# Designing a minibinder against an anti-sigma factor antagonist

The target is an anti-sigma factor antagonist from a Solirubrobacterales bacterium.

Target sequence: MQSNFAVETHITGGVVRLALSGELDLVSTPALERAMDELTPEVELIIIDLRAVEFMDSTGLHGVLRAQQRAHDSSQRFALIRGGDQVQRLFELTGVAEGLTIVDSPGELVEAHGTSWRQAETET

Starting binder: MDVFDELEEMVENLDPEDREDGERVLRIDIEVYRREIGSMSREERERMLREFYELMQYLRRIRLRRRARNQ

In silico complex, binder last:
Amino acid sequence: MQSNFAVETHITGGVVRLALSGELDLVSTPALERAMDELTPEVELIIIDLRAVEFMDSTGLHGVLRAQQRAHDSSQRFALIRGGDQVQRLFELTGVAEGLTIVDSPGELVEAHGTSWRQAETET
Amino acid sequence: MDVFDELEEMVENLDPEDREDGERVLRIDIEVYRREIGSMSREERERMLREFYELMQYLRRIRLRRRARNQ
């Protein structure tokens, strides 16, 4: 089984966004795990961006949940950017959506983080 | 016996409270993979079975935590 999966890592201060694309499944989930392994302890917020994920199966879902658990164990915040209908249906049917922070865009996470990037830049 | 048959057997053998979750997740995987699962290697099928079972244990823990909080 082959997958056209990719992870792009975007780092801004203590915030890392892992932009996933393609199919998150049995074959590709290890790539997400490796990206998580490469993050440093200084990361304060980990964002998994699901907007370009075409499909997710139960193994991909489990990989996302393990990523959340790893962040929690390290006292790091964890959020998802909402995926397409198939991905969100999987979260809803399994009942895991209530335990995940899912937002519609990265801007919501900046605001919910409670730190104004513009205020910090202006004052320092 | 393909991985679908093994997953169905696993779900049937879950405790009743976990079986409903297992059936929902299995339905999703069946719809996604039906045409392609026959081409999996033995190692891939064994890994899929392990990942599925571990996910069921994770969902069970979430359900148990919710019950404890709602009491």

All structures here are generated by a model, and all binding effects are predicted from them rather than measured.

## Candidate 1

I28->F is predicted to be strongly advantageous. In the binder's second helix, I28 rests against target L90 and L93. Phenylalanine keeps both contacts and reaches target R89, while binder R24 gains a hydrogen bond to the backbone of target L93. The larger ring probably covers this leucine patch more fully. This candidate becomes the incumbent.

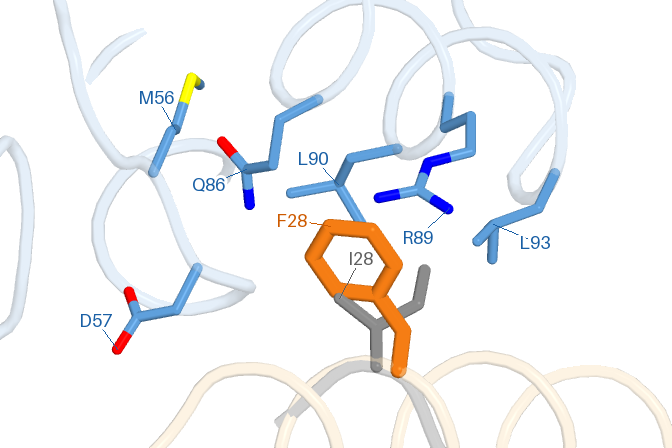
I28->F beside target R89, L90 and L93, with the old side chain gray, the new one orange and target residues blue. Each close-up shows one of several predicted models, with close polar atoms joined by dashes; the text counts only contacts that most of the models share.

## Candidate 2

D29->W + M48->L + L55->V gives a large predicted loss, and the binder cannot be placed reliably. In the incumbent, D29 hydrogen-bonds to the side chain and backbone of target S58, M48 lies against target L26, and L55 meets target S58, L61 and H62. Tryptophan cannot reproduce aspartate's bonding and valine has less reach than leucine, but no single edit can be blamed.

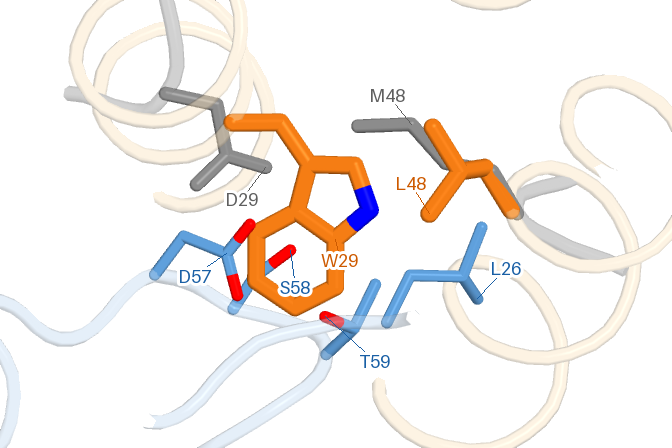
D29->W and M48->L overlaid on the incumbent's pose, near target L26, D57, S58 and T59.

## Candidate 3

E31->D + Y33->F + M40->R is expected to reduce affinity. The shorter D31 loses the salt bridge to target R89. In the binder's loop, F33 still touches target D57 but lacks the hydroxyl to hydrogen-bond with it, and position 40 remains peripheral. Two polar links disappear, though neither is shown to cause the loss.

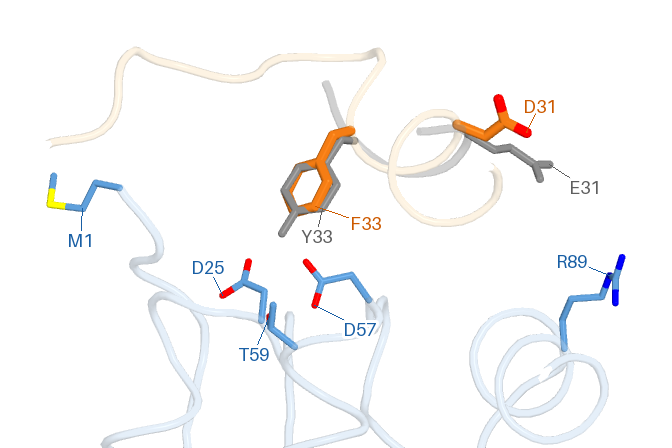
Y33->F and E31->D near target D57 and R89.

## Candidate 4

L55->F, in the binder's third helix, is predicted to be damaging. The ring keeps leucine's contacts with target S58, L61 and H62 and adds L65 and T94. However, binder R24 loses its hydrogen bond and binder E54 leaves target H62. The extra bulk may reseat the binder at the expense of interactions elsewhere.

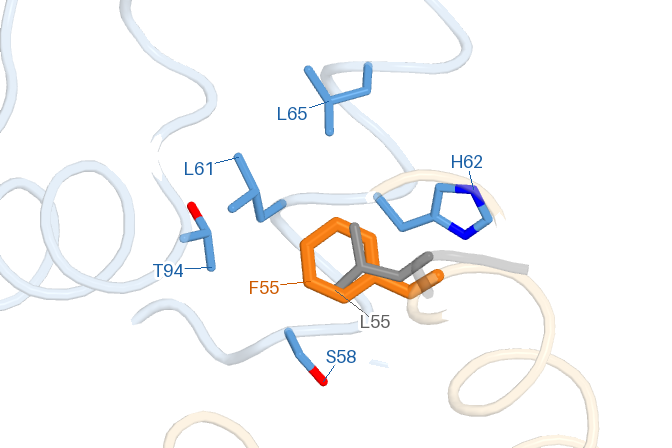
L55->F among target S58, L61, H62, L65 and T94.

## Candidate 5

Y33->R + Y58->A + I62->F brings a predicted gain. Binder I62 only grazes target V96, whereas F62 settles against L65, V96, G99 and L100. One helical turn away, A58 gives up tyrosine's packing on target L65 and V96 and its hydrogen bond to Q68. R33 lets go of target D57.

Plausibly, F62 takes over this hydrophobic patch and alanine leaves it room, although the edits are not tested separately. All three pass into the new incumbent.

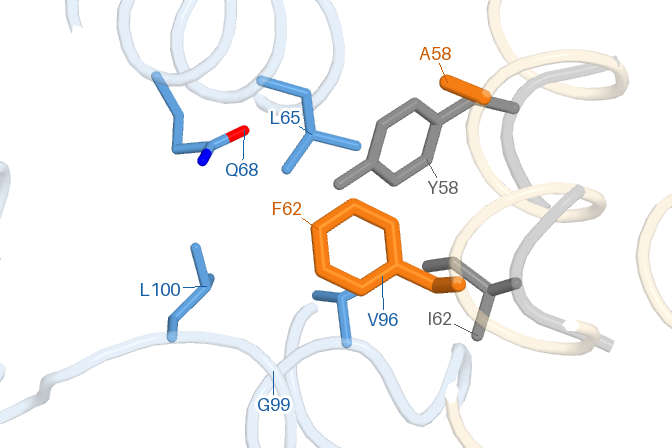
I62->F and Y58->A beside target L65, Q68, V96, G99 and L100.

## Candidate 6

E44->L is predicted to be tolerated, without benefit. Both side chains merely brush target L26 from the binder's third helix, so the leucine probably buries too little surface to matter. The incumbent stays.

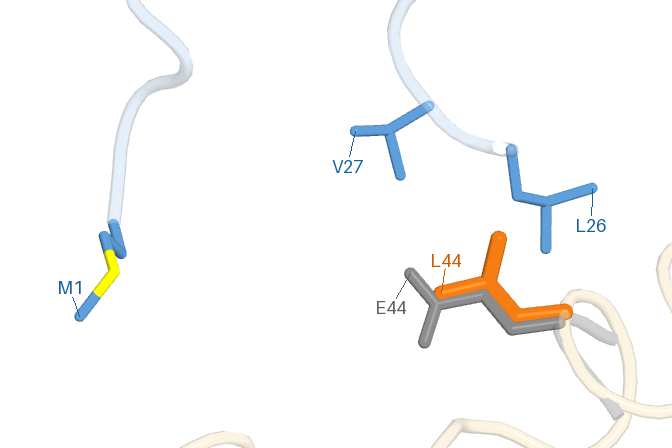
E44->L near target L26 and V27.

## Candidate 7

Predicted affinity hardly moves with M40->L, which is not kept. The loop methionine's faint contact with target L26 disappears, suggesting that it contributes little.

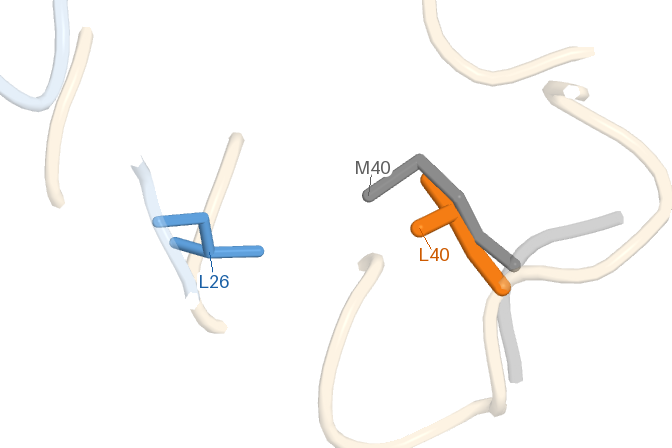
M40->L near target L26.

## Candidate 8

E36->R + E44->L + A58->R is expected to reduce affinity sharply. Binder position 36 has no lasting contact either way, and L44 is neutral alone. R58 leans on target H62, the binder shifts, and F62 loses target G99 and L100. The likeliest explanation is that a long, charged side chain at 58 disturbs the neighboring hydrophobic packing.

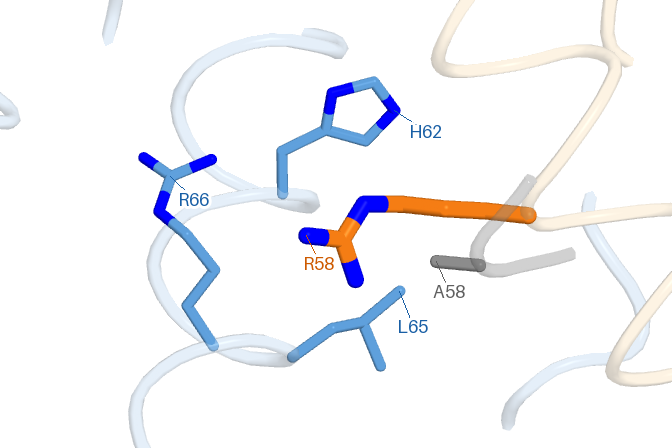
A58->R beside target H62, L65 and R66.

## Candidate 9

V32->N + E36->R + M48->Y yields neither a predicted gain nor a loss. Polar N32 loosens the binder's contact with target F55, Y48 sits more firmly on target L26 and T59, and R36 finds no partner. The effects may be small or may cancel, and none of the edits is kept.

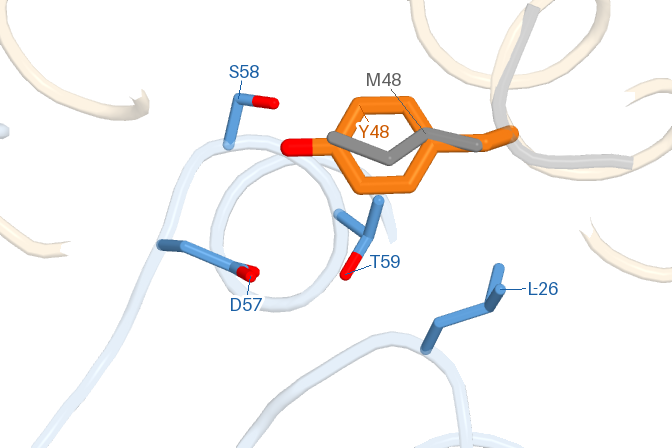
M48->Y near target L26, D57, S58 and T59.

## Candidate 10

R33->A is predicted to be neutral. Neither loop residue holds a stable contact with the target, so the arginine appears dispensable, though it remains in the incumbent.

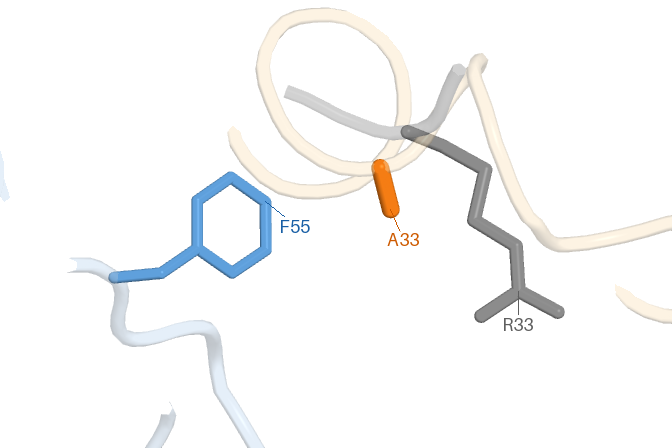
R33->A near target F55.

## Candidate 11

R24->A + E36->R + E44->L is predicted to be severely damaging. Alanine cannot make R24's hydrogen bond to the backbone of target L93. R36 gains a salt bridge to target E23 and contact with F55, and L44 packs against target L26, but these do not compensate. Since the latter two edits also appear in neutral candidates, suspicion falls on the removal of R24.

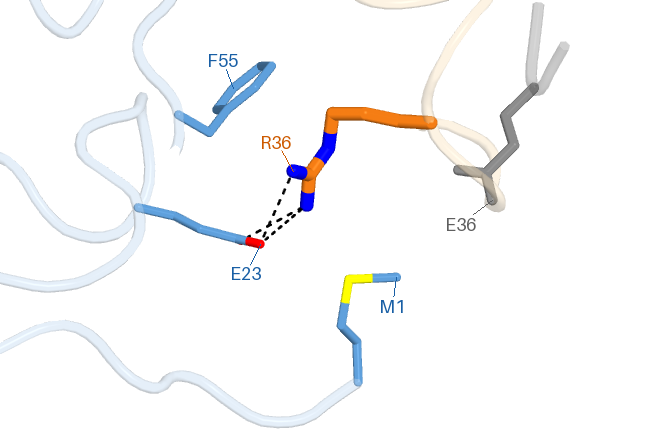
E36->R near target M1, E23 and F55, with the incumbent overlaid on the candidate's pose.

## Candidate 12

With E54->F, affinity is expected to stay about level. The binder's glutamate lies against target H62, while the ring only skims it. An aromatic side chain seems to find little to fill here, and the incumbent stands.

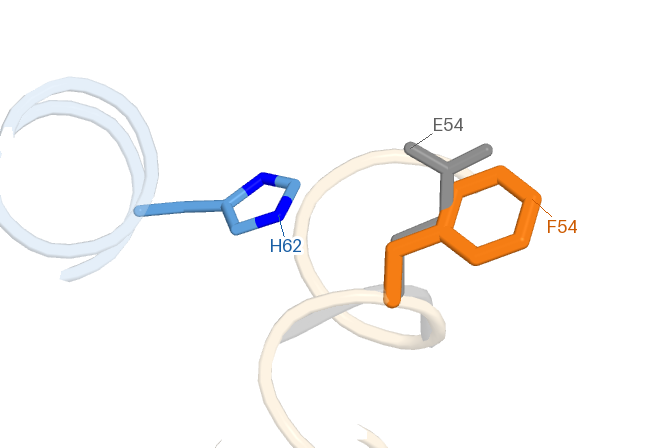
E54->F beside target H62.

## Candidate 13

A large predicted loss follows R24->D, with no dependable binding arrangement. Aspartate is short, negative and unable to donate arginine's hydrogen bond to the backbone of target L93. This single edit shows how much the modelled interface depends on binder position 24.

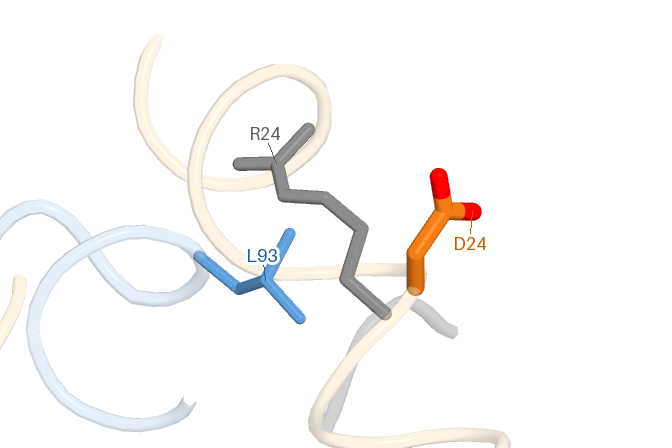
R24->D near target L93.

## Candidate 14

L59->M is predicted to be tolerated but is not adopted. Both residues pack against target T94, consistent with either medium-sized hydrophobic side chain serving equally well.

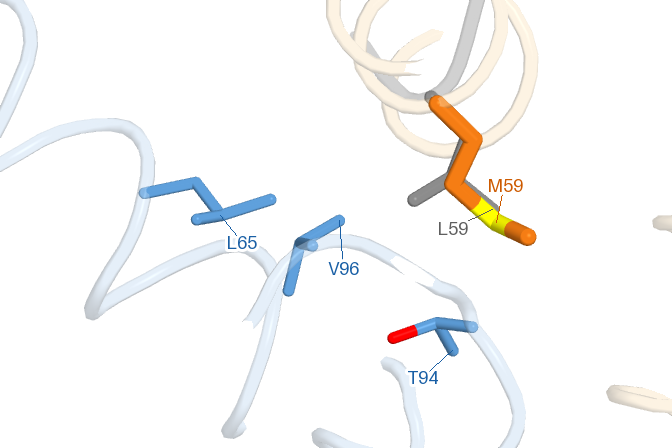
L59->M near target L65, T94 and V96.

## Candidate 15

E31->R makes little predicted difference, despite breaking the salt bridge to target R89. That pairing appears optional, perhaps because water competes for surface charges, and it is therefore a weak explanation for the loss in candidate 3. The incumbent keeps E31.

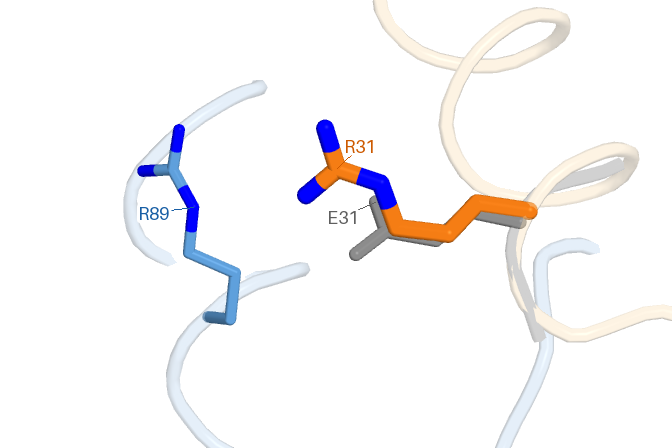
E31->R near target R89.

## Candidate 16

R24->H is expected to reduce affinity greatly, again leaving the binder's placement uncertain. Histidine can donate a hydrogen bond, but it is shorter than arginine and mostly uncharged. Together with the alanine and aspartate results, this suggests that reach, positive charge or both matter beside target L93.

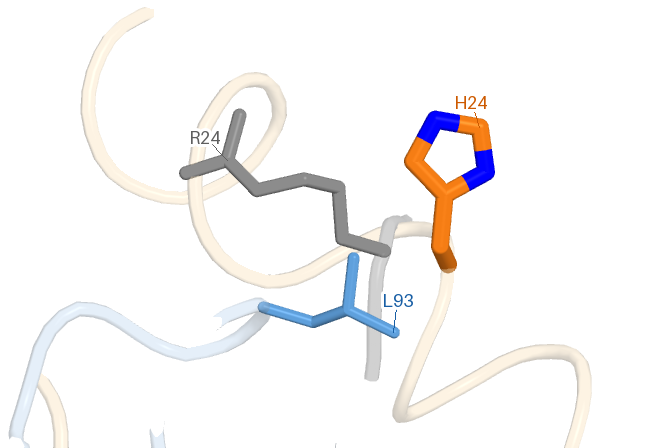
R24->H near target L93.

## What the target asks of a binder

The best design is candidate 5, carrying I28->F + Y33->R + Y58->A + I62->F. Its interface is modelled with confidence, and it is predicted to be far better than the start.

Final binder: MDVFDELEEMVENLDPEDREDGERVLRFDIEVRRREIGSMSREERERMLREFYELMQALRRFRLRRRARNQ

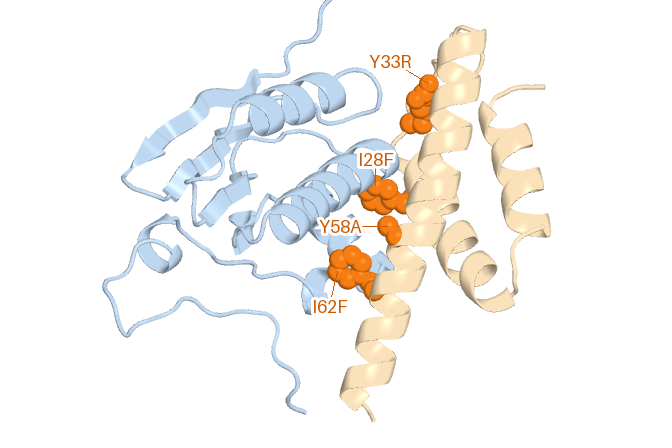
The final complex, with the target pale blue, the binder pale orange and side chains that differ from the start as orange spheres.

The predictions favor aromatic rings on two hydrophobic patches: binder F28 against target R89, L90 and L93, and binder F62 against target L65, V96, G99 and L100, the latter tested only alongside other edits. They most clearly favor arginine at binder 24, hydrogen-bonded to the backbone of target L93. Binder 55 does better with leucine than phenylalanine, and 59 accepts leucine or methionine.

Polar contacts complete the modelled interface. Binder D29 bonds to target S58, binder E51 to target H62 and R66, and binder R47 and R66 to the backbones of target L26 and G95, respectively. None of these is tested alone, so keeping them is the cautious choice.

The predictions argue against replacing R24, enlarging L55 and, less directly, putting arginine at 58 or tryptophan at 29. Single edits at binder 31, 33, 40, 44 and 54 change little. Extra contacts appear worthwhile only when the R24 hydrogen bond and the packing of both rings survive.